The starting design is a 73-residue helical minibinder, modelled against a bacterial cupin type-2 domain-containing protein.

Target: MPHPNKIDFSAIEWISPMPGVRFKRHVVGNKQLRLVEYSREFAEPDWCVKGHTGYVIDGELEIDFDGTPVLYNTGDAINIPAGEENRHKAKILSEKATVFLSEDV

Starting design: GRVFSEAELKRIFKEVYRRFYRRRREQGMSAAEAARILARSLEITDNMSLSQLEALKDFDFLAGMYREYLREQ

Predicted complex (target, then binder):
């Protein structure tokens, strides 16, 4: 059995809730850790108000903060506080994008 | 928070997906495309385990749509 402080994502199955996105997740207490793969098919009809701390493993995405677009590329960190004041929508600019996220649940 | 069975979560997320694609129609998605993709989303939801359904509660914009739907109930 792996050590409890190590997450082996290769042992976790993908969940694809809709076209253009799939993820793996592991819940630890009141946090979840996710490995997320997006494609350009992915579209959001609504603003996200969740907080996200993470890292762009590969790809290019644009996060629109209530009308202000911000570009993220491979190697960039994500630090979005939760709340309406930081509401956002992601748009995938590369063919695919992969991010790691830590989030409150 | 409220605890839902697998069957209840499937019902809830199917309705959340119907609302999602209704909004996509309003934003210009064709009726044929929306119907086809919605059918796929509903089929996928029917095949999810409880663990997978629980994961949707905290997925990005679906988290907000889920909470919005529950408030209206």
């Amino acid at each position: 059995m792996p050590h409890p402080n190590k997450i082996d994502f290769s042992a976790i199955e993908w969940i694809s809730p809709m076209p253009g996105v799939r993820f793996k997740r592991h819940v630890v207490g009141n946090k979840q850790l996710r490995l997320v793969e997006y494609s350009r098919e992915f579209a959001e009809p609504d603003w996200c108000v969740k907080g996200h701390t993470g890292y762009v493993i590969d790809g290019e995405l644009e996060i629109d903060f209530d009308g202000t677009p911000v570009l993220y590329n491979t190697g960039d960190a994500i630090n979005i506080p939760a709340g309406e004041e930081n509401r956002h929508k992601a748009k995938i600019l590369s063919e695919k994008a992969t991010v790691f996220l830590s989030e409150d649940v | 928070g409220r605890v839902f069975s697998e069957a209840e979560l499937k019902r809830i997320f199917k309705e959340v997906y119907r609302r999602f694609y209704r909004r996509r129609r309003e934003q210009g998605m064709s009726a044929a495309e929306a119907a086809r993709i919605l059918a796929r989303s509903l089929e996928i939801t029917d095949n999810m385990s409880l663990s997978q359904l629980e994961a949707l509660k905290d997925f990005d914009f679906l988290a907000g749509m889920y909470r919005e739907y529950l408030r209206e109930q």

The binder sits over two target loops, around P17 and P45, and the neighbouring strands. Binder F59 rests on target P17, V21, F23 and R34, binder F61 lies between the two loops, and binder R23 and D60 form salt bridges with target D46 and R34, respectively. All structures and binding outcomes here are computed estimates, and none has been measured. Each variant is made from, and compared with, the running best, which is initially the starting design.

Binder E43, in helix 2, has no steady contact with the target. What does reversing its charge with E43→K do?

Result: The variant ranks worse and is set aside. It cannot be placed on the target with confidence, and the contacts offer no explanation.

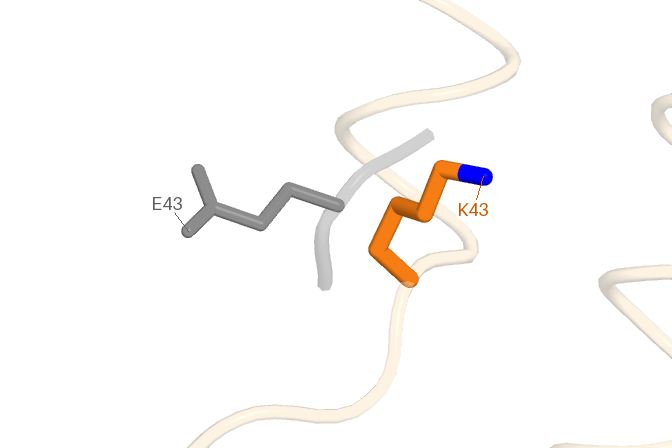
E43→K is laid onto the earlier design's pose, with no target residue near enough to draw; close-ups show old side chains in gray, new ones in orange and target residues in blue. In every panel, a dashed line is a polar contact in that particular model; the text follows the consensus of the predictions, so the two can differ.

Binder I44, also in helix 2, only grazes target S16. How does I44→M fare?

Result: It ranks far better and becomes the running best. M44 lies against target S16, M18 and P19, probably because its longer, flexible side chain reaches a surface that branched isoleucine cannot. Binder R24, R36 and R40 also gain contacts, while binder F20 and L62 leave target M18.

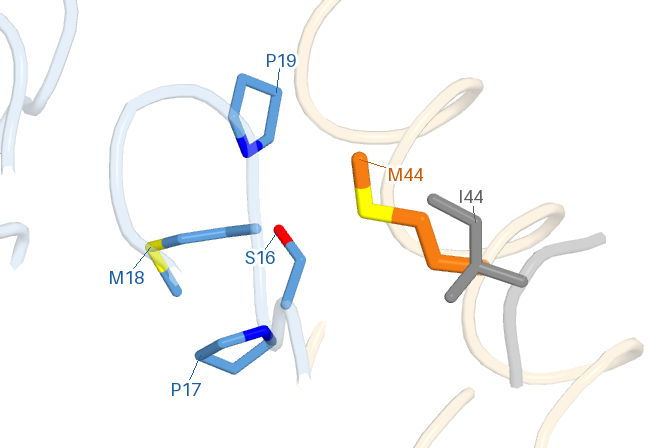
I44→M is shown with target S16, P17, M18 and P19.

Binder F61, in helix 4, touches target M18, F42, E44, P45 and D46. What happens with F61→M?

Result: The edit is predicted to be very harmful and is dropped. M61 keeps most of those partners but loses target D46, and binder M44 comes off target M18. A flexible chain probably fills this space less well than a broad, rigid ring.

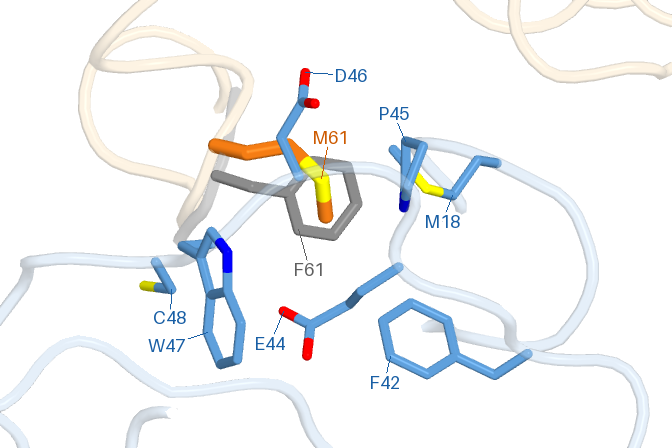
F61→M is shown with target M18, F42 and E44 through C48.

Binder R40, in helix 2, leans on target P19 and forms a salt bridge with target E41. What follows from R40→E?

Result: The variant ranks far worse. Binder E40 holds no steady contact, and the bridge from binder R36 to target E41 goes too. The shorter, acidic side chain likely gives up the packing on proline and is repelled by the target's glutamate.

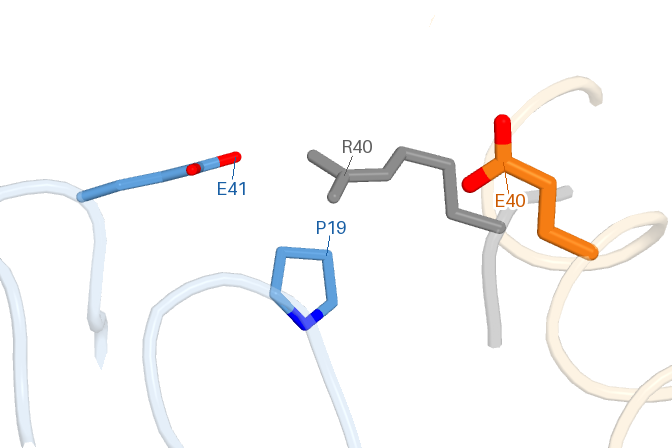
R40→E is shown with target P19 and E41.

Binder R36, in helix 2, pairs with target E41. In the loop before helix 4, binder F59 covers target P17, V21, F23 and R34, and nearby F61 spans target M18 to D46. How does R36→Q/F59→T/F61→Y compare?

Result: Together the edits are predicted to be harmful. Binder Q36 loses the salt bridge, and T59 keeps only target P17 and F23. Binder Y61 gains a hydrogen bond to target E44 but loses D46. Thinner packing at 59 is a plausible cause, though the edits cannot be separated.

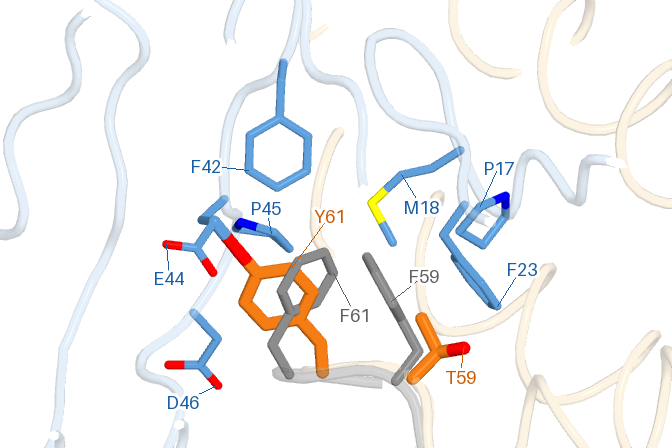
F61→Y and F59→T are shown with target P17, M18, F23, F42, E44, P45 and D46.

Binder Y17, in helix 1, rests on target P17 and hydrogen-bonds to its backbone. Binder R40 meets target P19 and E41, and binder M44 meets target S16, M18 and P19. What does Y17→V/R40→W/M44→Y do?

Result: It ranks far worse, with no reliable placement on the target. Valine cannot make the tyrosine's hydrogen bond, and the new rings may crowd the target loop, but neither explanation is isolated.

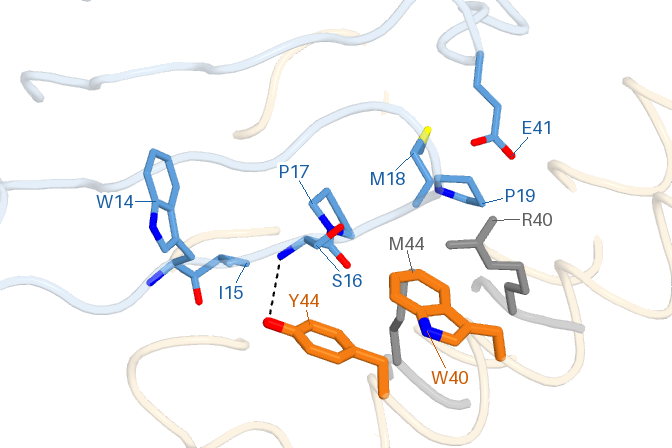
M44→Y and R40→W are shown with target W14 through P19 and E41.

In helix 1, binder F20 touches target P45, and binder Q27 hydrogen-bonds to that proline's backbone. Binder F61 still lies between the target loops. What is the effect of F20→L/Q27→L/F61→A?

Result: This combination is predicted to be very harmful. Binder L20 stays on target P45, while L27 touches target D46 and makes a backbone hydrogen bond to target K89. Binder A61 reaches only target D46 and C48. Losing the ring is a likely contributor, given how F61→M fares alone.

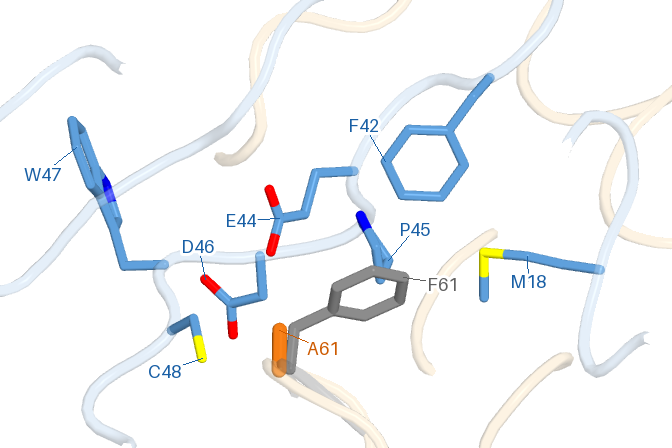
F61→A is shown with target M18, F42 and E44 through C48.

Binder R24, in helix 1, touches target A43 and P45 and hydrogen-bonds to the A43 backbone. Binder L62, in helix 4, just brushes target P17. How does R24→L/L62→I rank?

Result: It ranks better, and both edits join the running best. L24 keeps the packing without the hydrogen bond, and I62 remains marginal. Binder F20 regains target M18, binder R23 meets target P45, and binder Q27 adds a bond to the target E44 backbone. Leucine may suit the nonpolar alanine and proline, though neither edit can take sole credit.

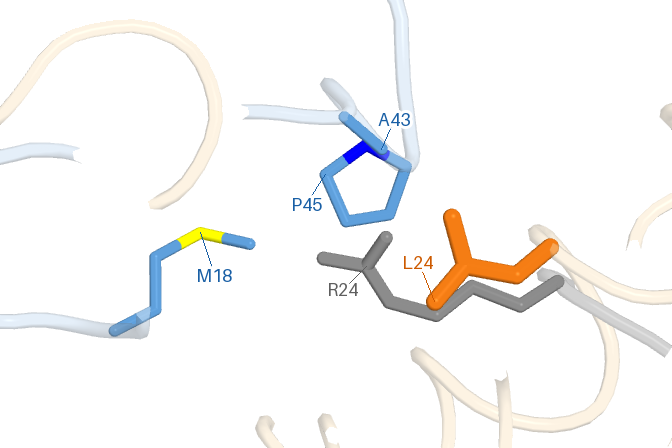
R24→L is shown with target M18, A43 and P45.

Binder F20 now sits against target M18 and P45. What does adding a hydroxyl with F20→Y do?

Result: The edit is predicted to be harmless but no improvement, so it is not kept here. Y20 preserves the packing and hydrogen-bonds to the target A43 backbone. Losses elsewhere may offset this, as binder L24 leaves target A43 and binder Q27 loses its bond to target E44.

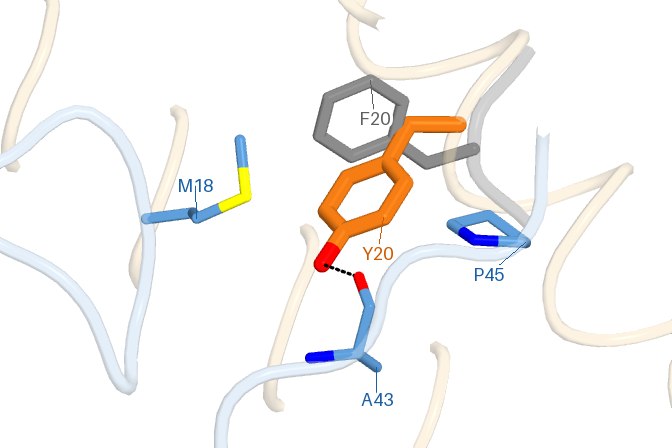
F20→Y is shown with target M18, A43 and P45.

Binder M48, in a loop, lightly touches target I15, S16 and P17, and binder Q52, in helix 3, lies on target I15. What comes of M48→F/Q52→A?

Result: The variant ranks far worse, and its position on the target is uncertain. Alanine may leave target I15 uncovered, or phenylalanine may fit poorly, but there are no dependable contacts to decide between these ideas.

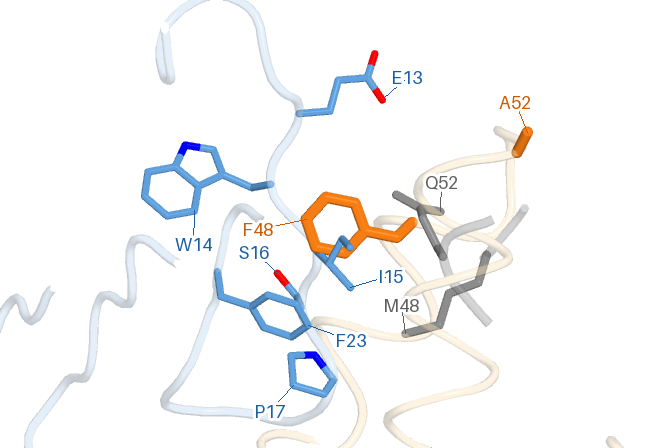
Q52→A and M48→F are laid onto the earlier design's pose, with target E13 through P17 and F23.

Binder I37, in helix 2, makes only glancing contact with target M18, P19 and A43. How does I37→Q fare?

Result: It is predicted to be very harmful. Q37 does settle against target P19, while binder F20 loses target M18. The contacts hardly explain so large a drop, though a polar amide may be ill suited to these nonpolar surroundings.

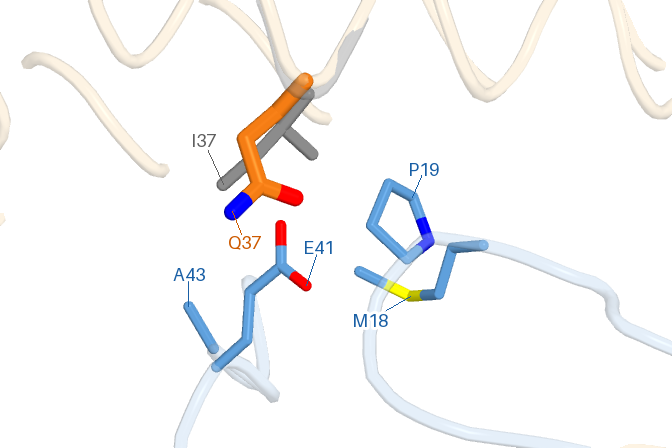
I37→Q is shown with target M18, P19, E41 and A43.

Binder Q27 hydrogen-bonds to the backbone of target E44 and P45. What happens when Q27→N shortens it by one carbon?

Result: The variant ranks far worse, leaving the running best unchanged. N27 keeps only the bond to target P45, and binder L24 loses target A43. In this setting, the shorter amide seems to hold the target loop less well.

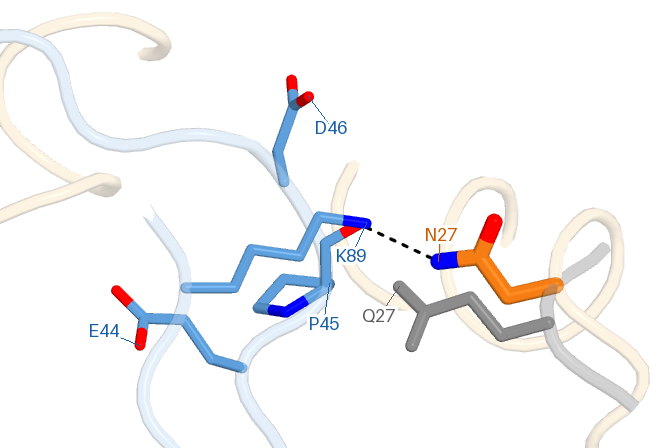
Q27→N is shown with target E44, P45, D46 and K89.

Binder F20 touches target M18 and P45, binder I37 skims target M18, P19 and A43, and binder F61 contacts target M18, F42, E44, P45, D46 and C48. What does F20→Y/I37→Q/F61→M give?

Result: Again the variant ranks far worse. Binder Y20 bonds to the target A43 backbone and Q37 touches target P19, while M61 exchanges target M18 and F42 for W47. I37→Q and F61→M are each predicted to be harmful alone, and the tyrosine does not rescue them.

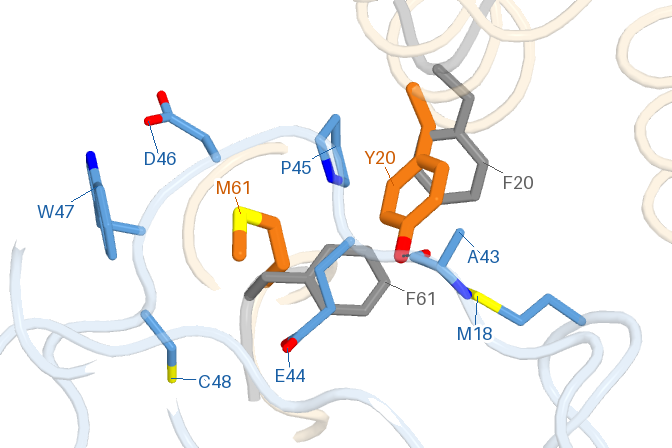
F61→M and F20→Y are shown with target M18 and A43 through C48.

Binder Q27 bonds to the backbone of target E44 and P45, and binder A55, in helix 3, nestles against target F23 and R25. How does Q27→E/A55→E compare?

Result: The pair is predicted to be very harmful. Binder E27 forms a salt bridge with target K89 but gives up the backbone bonds, and binder E55 leaves its old partners for target I15. A carboxylate cannot donate hydrogen bonds as an amide does, and glutamate may be too large for alanine's place; either could matter.

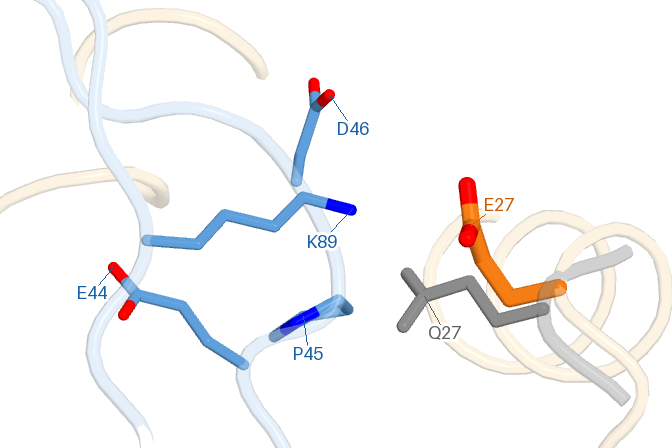
Q27→E is shown with target E44, P45, D46 and K89.

Binder F20 lies on target M18 and P45, whereas binder R67, in helix 4, has no lasting target contact. What is the effect of F20→Y/R67→Q?

Result: The ranking is about the same, and neither edit is adopted. Y20 again bonds to the target A43 backbone, and Q67 makes no steady contact. The resemblance to F20→Y alone suggests that the charge at 67 matters little.

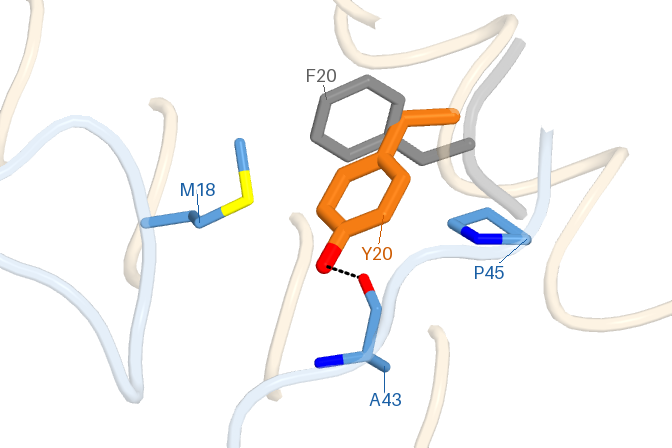
F20→Y is shown with target M18, A43 and P45.

Binder R36 forms a salt bridge with target E41. What does R36→K do?

Result: It is predicted to be harmless, and the running best stands. K36 keeps the positive charge but makes no steady contact, so this particular bridge appears dispensable.

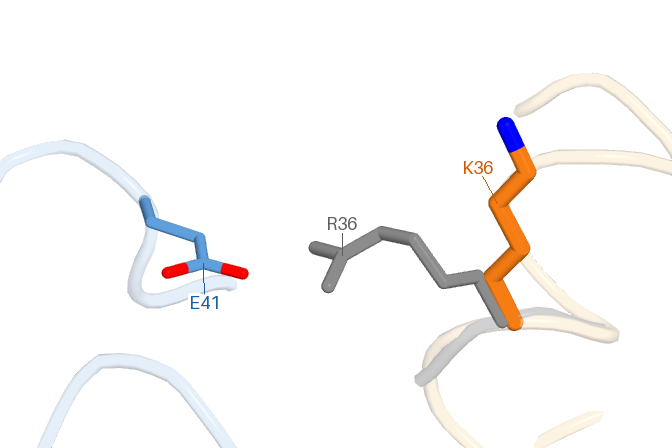
R36→K is shown with target E41.

Binder R23, in helix 1, touches target P45 and pairs with target D46. Binder Q52 lies on target I15, and binder F59 on target P17, V21, F23 and R34. How does R23→H/Q52→F/F59→Y rank?

Result: It ranks far worse and finds no convincing fit. Histidine is shorter than arginine and mostly uncharged, so it probably cannot keep the salt bridge. The bulkier residues at 52 and 59 could also contribute.

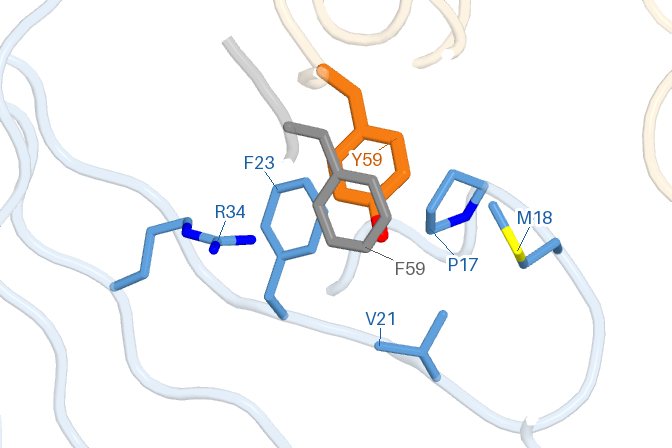
F59→Y is shown with target P17, M18, V21, F23 and R34.

Binder R36 pairs with target E41, binder A55 meets target F23 and R25, and binder F59 covers target P17, V21, F23 and R34. What follows from R36→K/A55→S/F59→L?

Result: These edits are predicted to be harmful together. Binder K36 loses its bridge, S55 loses target F23, and L59 loses target V21. Since R36→K alone changes little, reduced nonpolar packing at 55, 59 or both is the likelier cause.

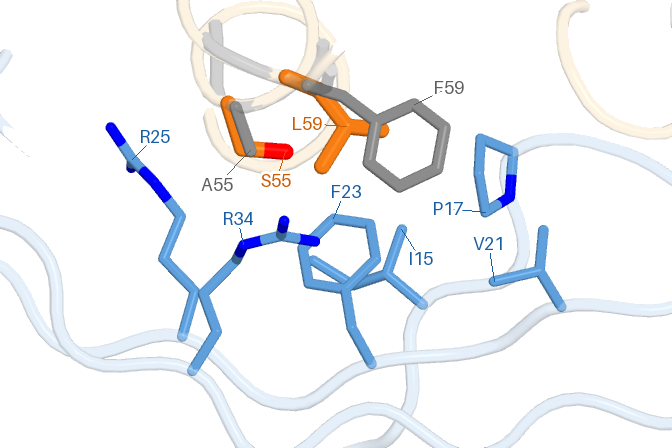
F59→L and A55→S are shown with target I15, P17, V21, F23, R25 and R34.

Binder F20 rests on target M18 and P45, binder Q27 bonds to the backbone of target E44 and P45, and binder I62 brushes target P17. What does F20→Y/Q27→N/I62→L give?

Result: The variant ranks better and becomes the running best. Binder Y20 bonds to the target A43 backbone, N27 both bonds to and presses on target P45, and the restored L62 meets target M18, as does binder F59. Alone, F20→Y is neutral and Q27→N ranks far worse, so the edits seem to depend on one another. Tyrosine may supply a hold on the loop that makes up for the shorter amide, but the share of I62→L is unknown.

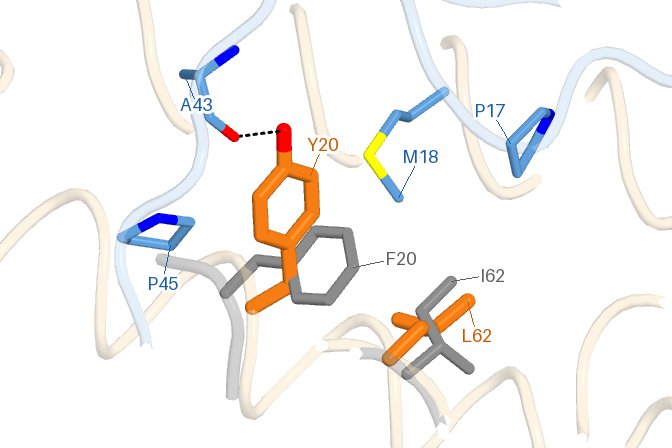
F20→Y and I62→L are shown with target P17, M18, A43 and P45.

That variant is the overall best. It carries F20→Y/R24→L/Q27→N/I44→M relative to the start, ranks far better than the start, and has a confidently predicted interface.

Final design: GRVFSEAELKRIFKEVYRRYYRRLRENGMSAAEAARILARSLEMTDNMSLSQLEALKDFDFLAGMYREYLREQ

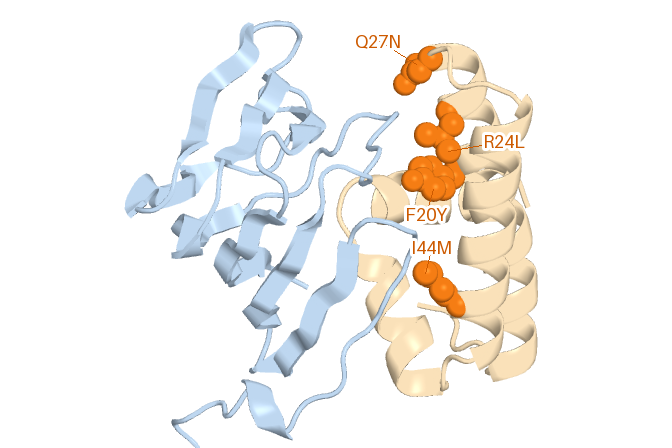
The final complex is shown with the target in pale blue, the binder in pale orange and side chains that differ from the start as orange spheres.

The predictions favor a binder that covers the target's S16 to P19 loop with nonpolar side chains. Methionine at binder 44 gives the clearest single gain, supported by isoleucine at 37 and arginine at 40. Between the target loops, they favor phenylalanine at binder 61. Phenylalanine at 59 and a small alanine at 55 appear to suit the strand surface around target F23, though that evidence comes from combined edits.

Along target A43 to D46, the favored arrangement mixes packing on P45 with hydrogen bonds to the backbone, using binder Y20, L24 and N27, with asparagine preferred only alongside Y20 and L62. Binder Y17 on target P17, Q52 on target I15, and the salt bridges from binder R23 to target D46 and binder D60 to target R34 persist, but their individual worth is untested.

The predictions argue against an acid at binder 40, glutamine at 37, and loss of the ring at 61. They also give little reason to trade good packing or backbone bonds for a new polar contact, since an added salt bridge or hydrogen bond does not by itself ensure a better rank.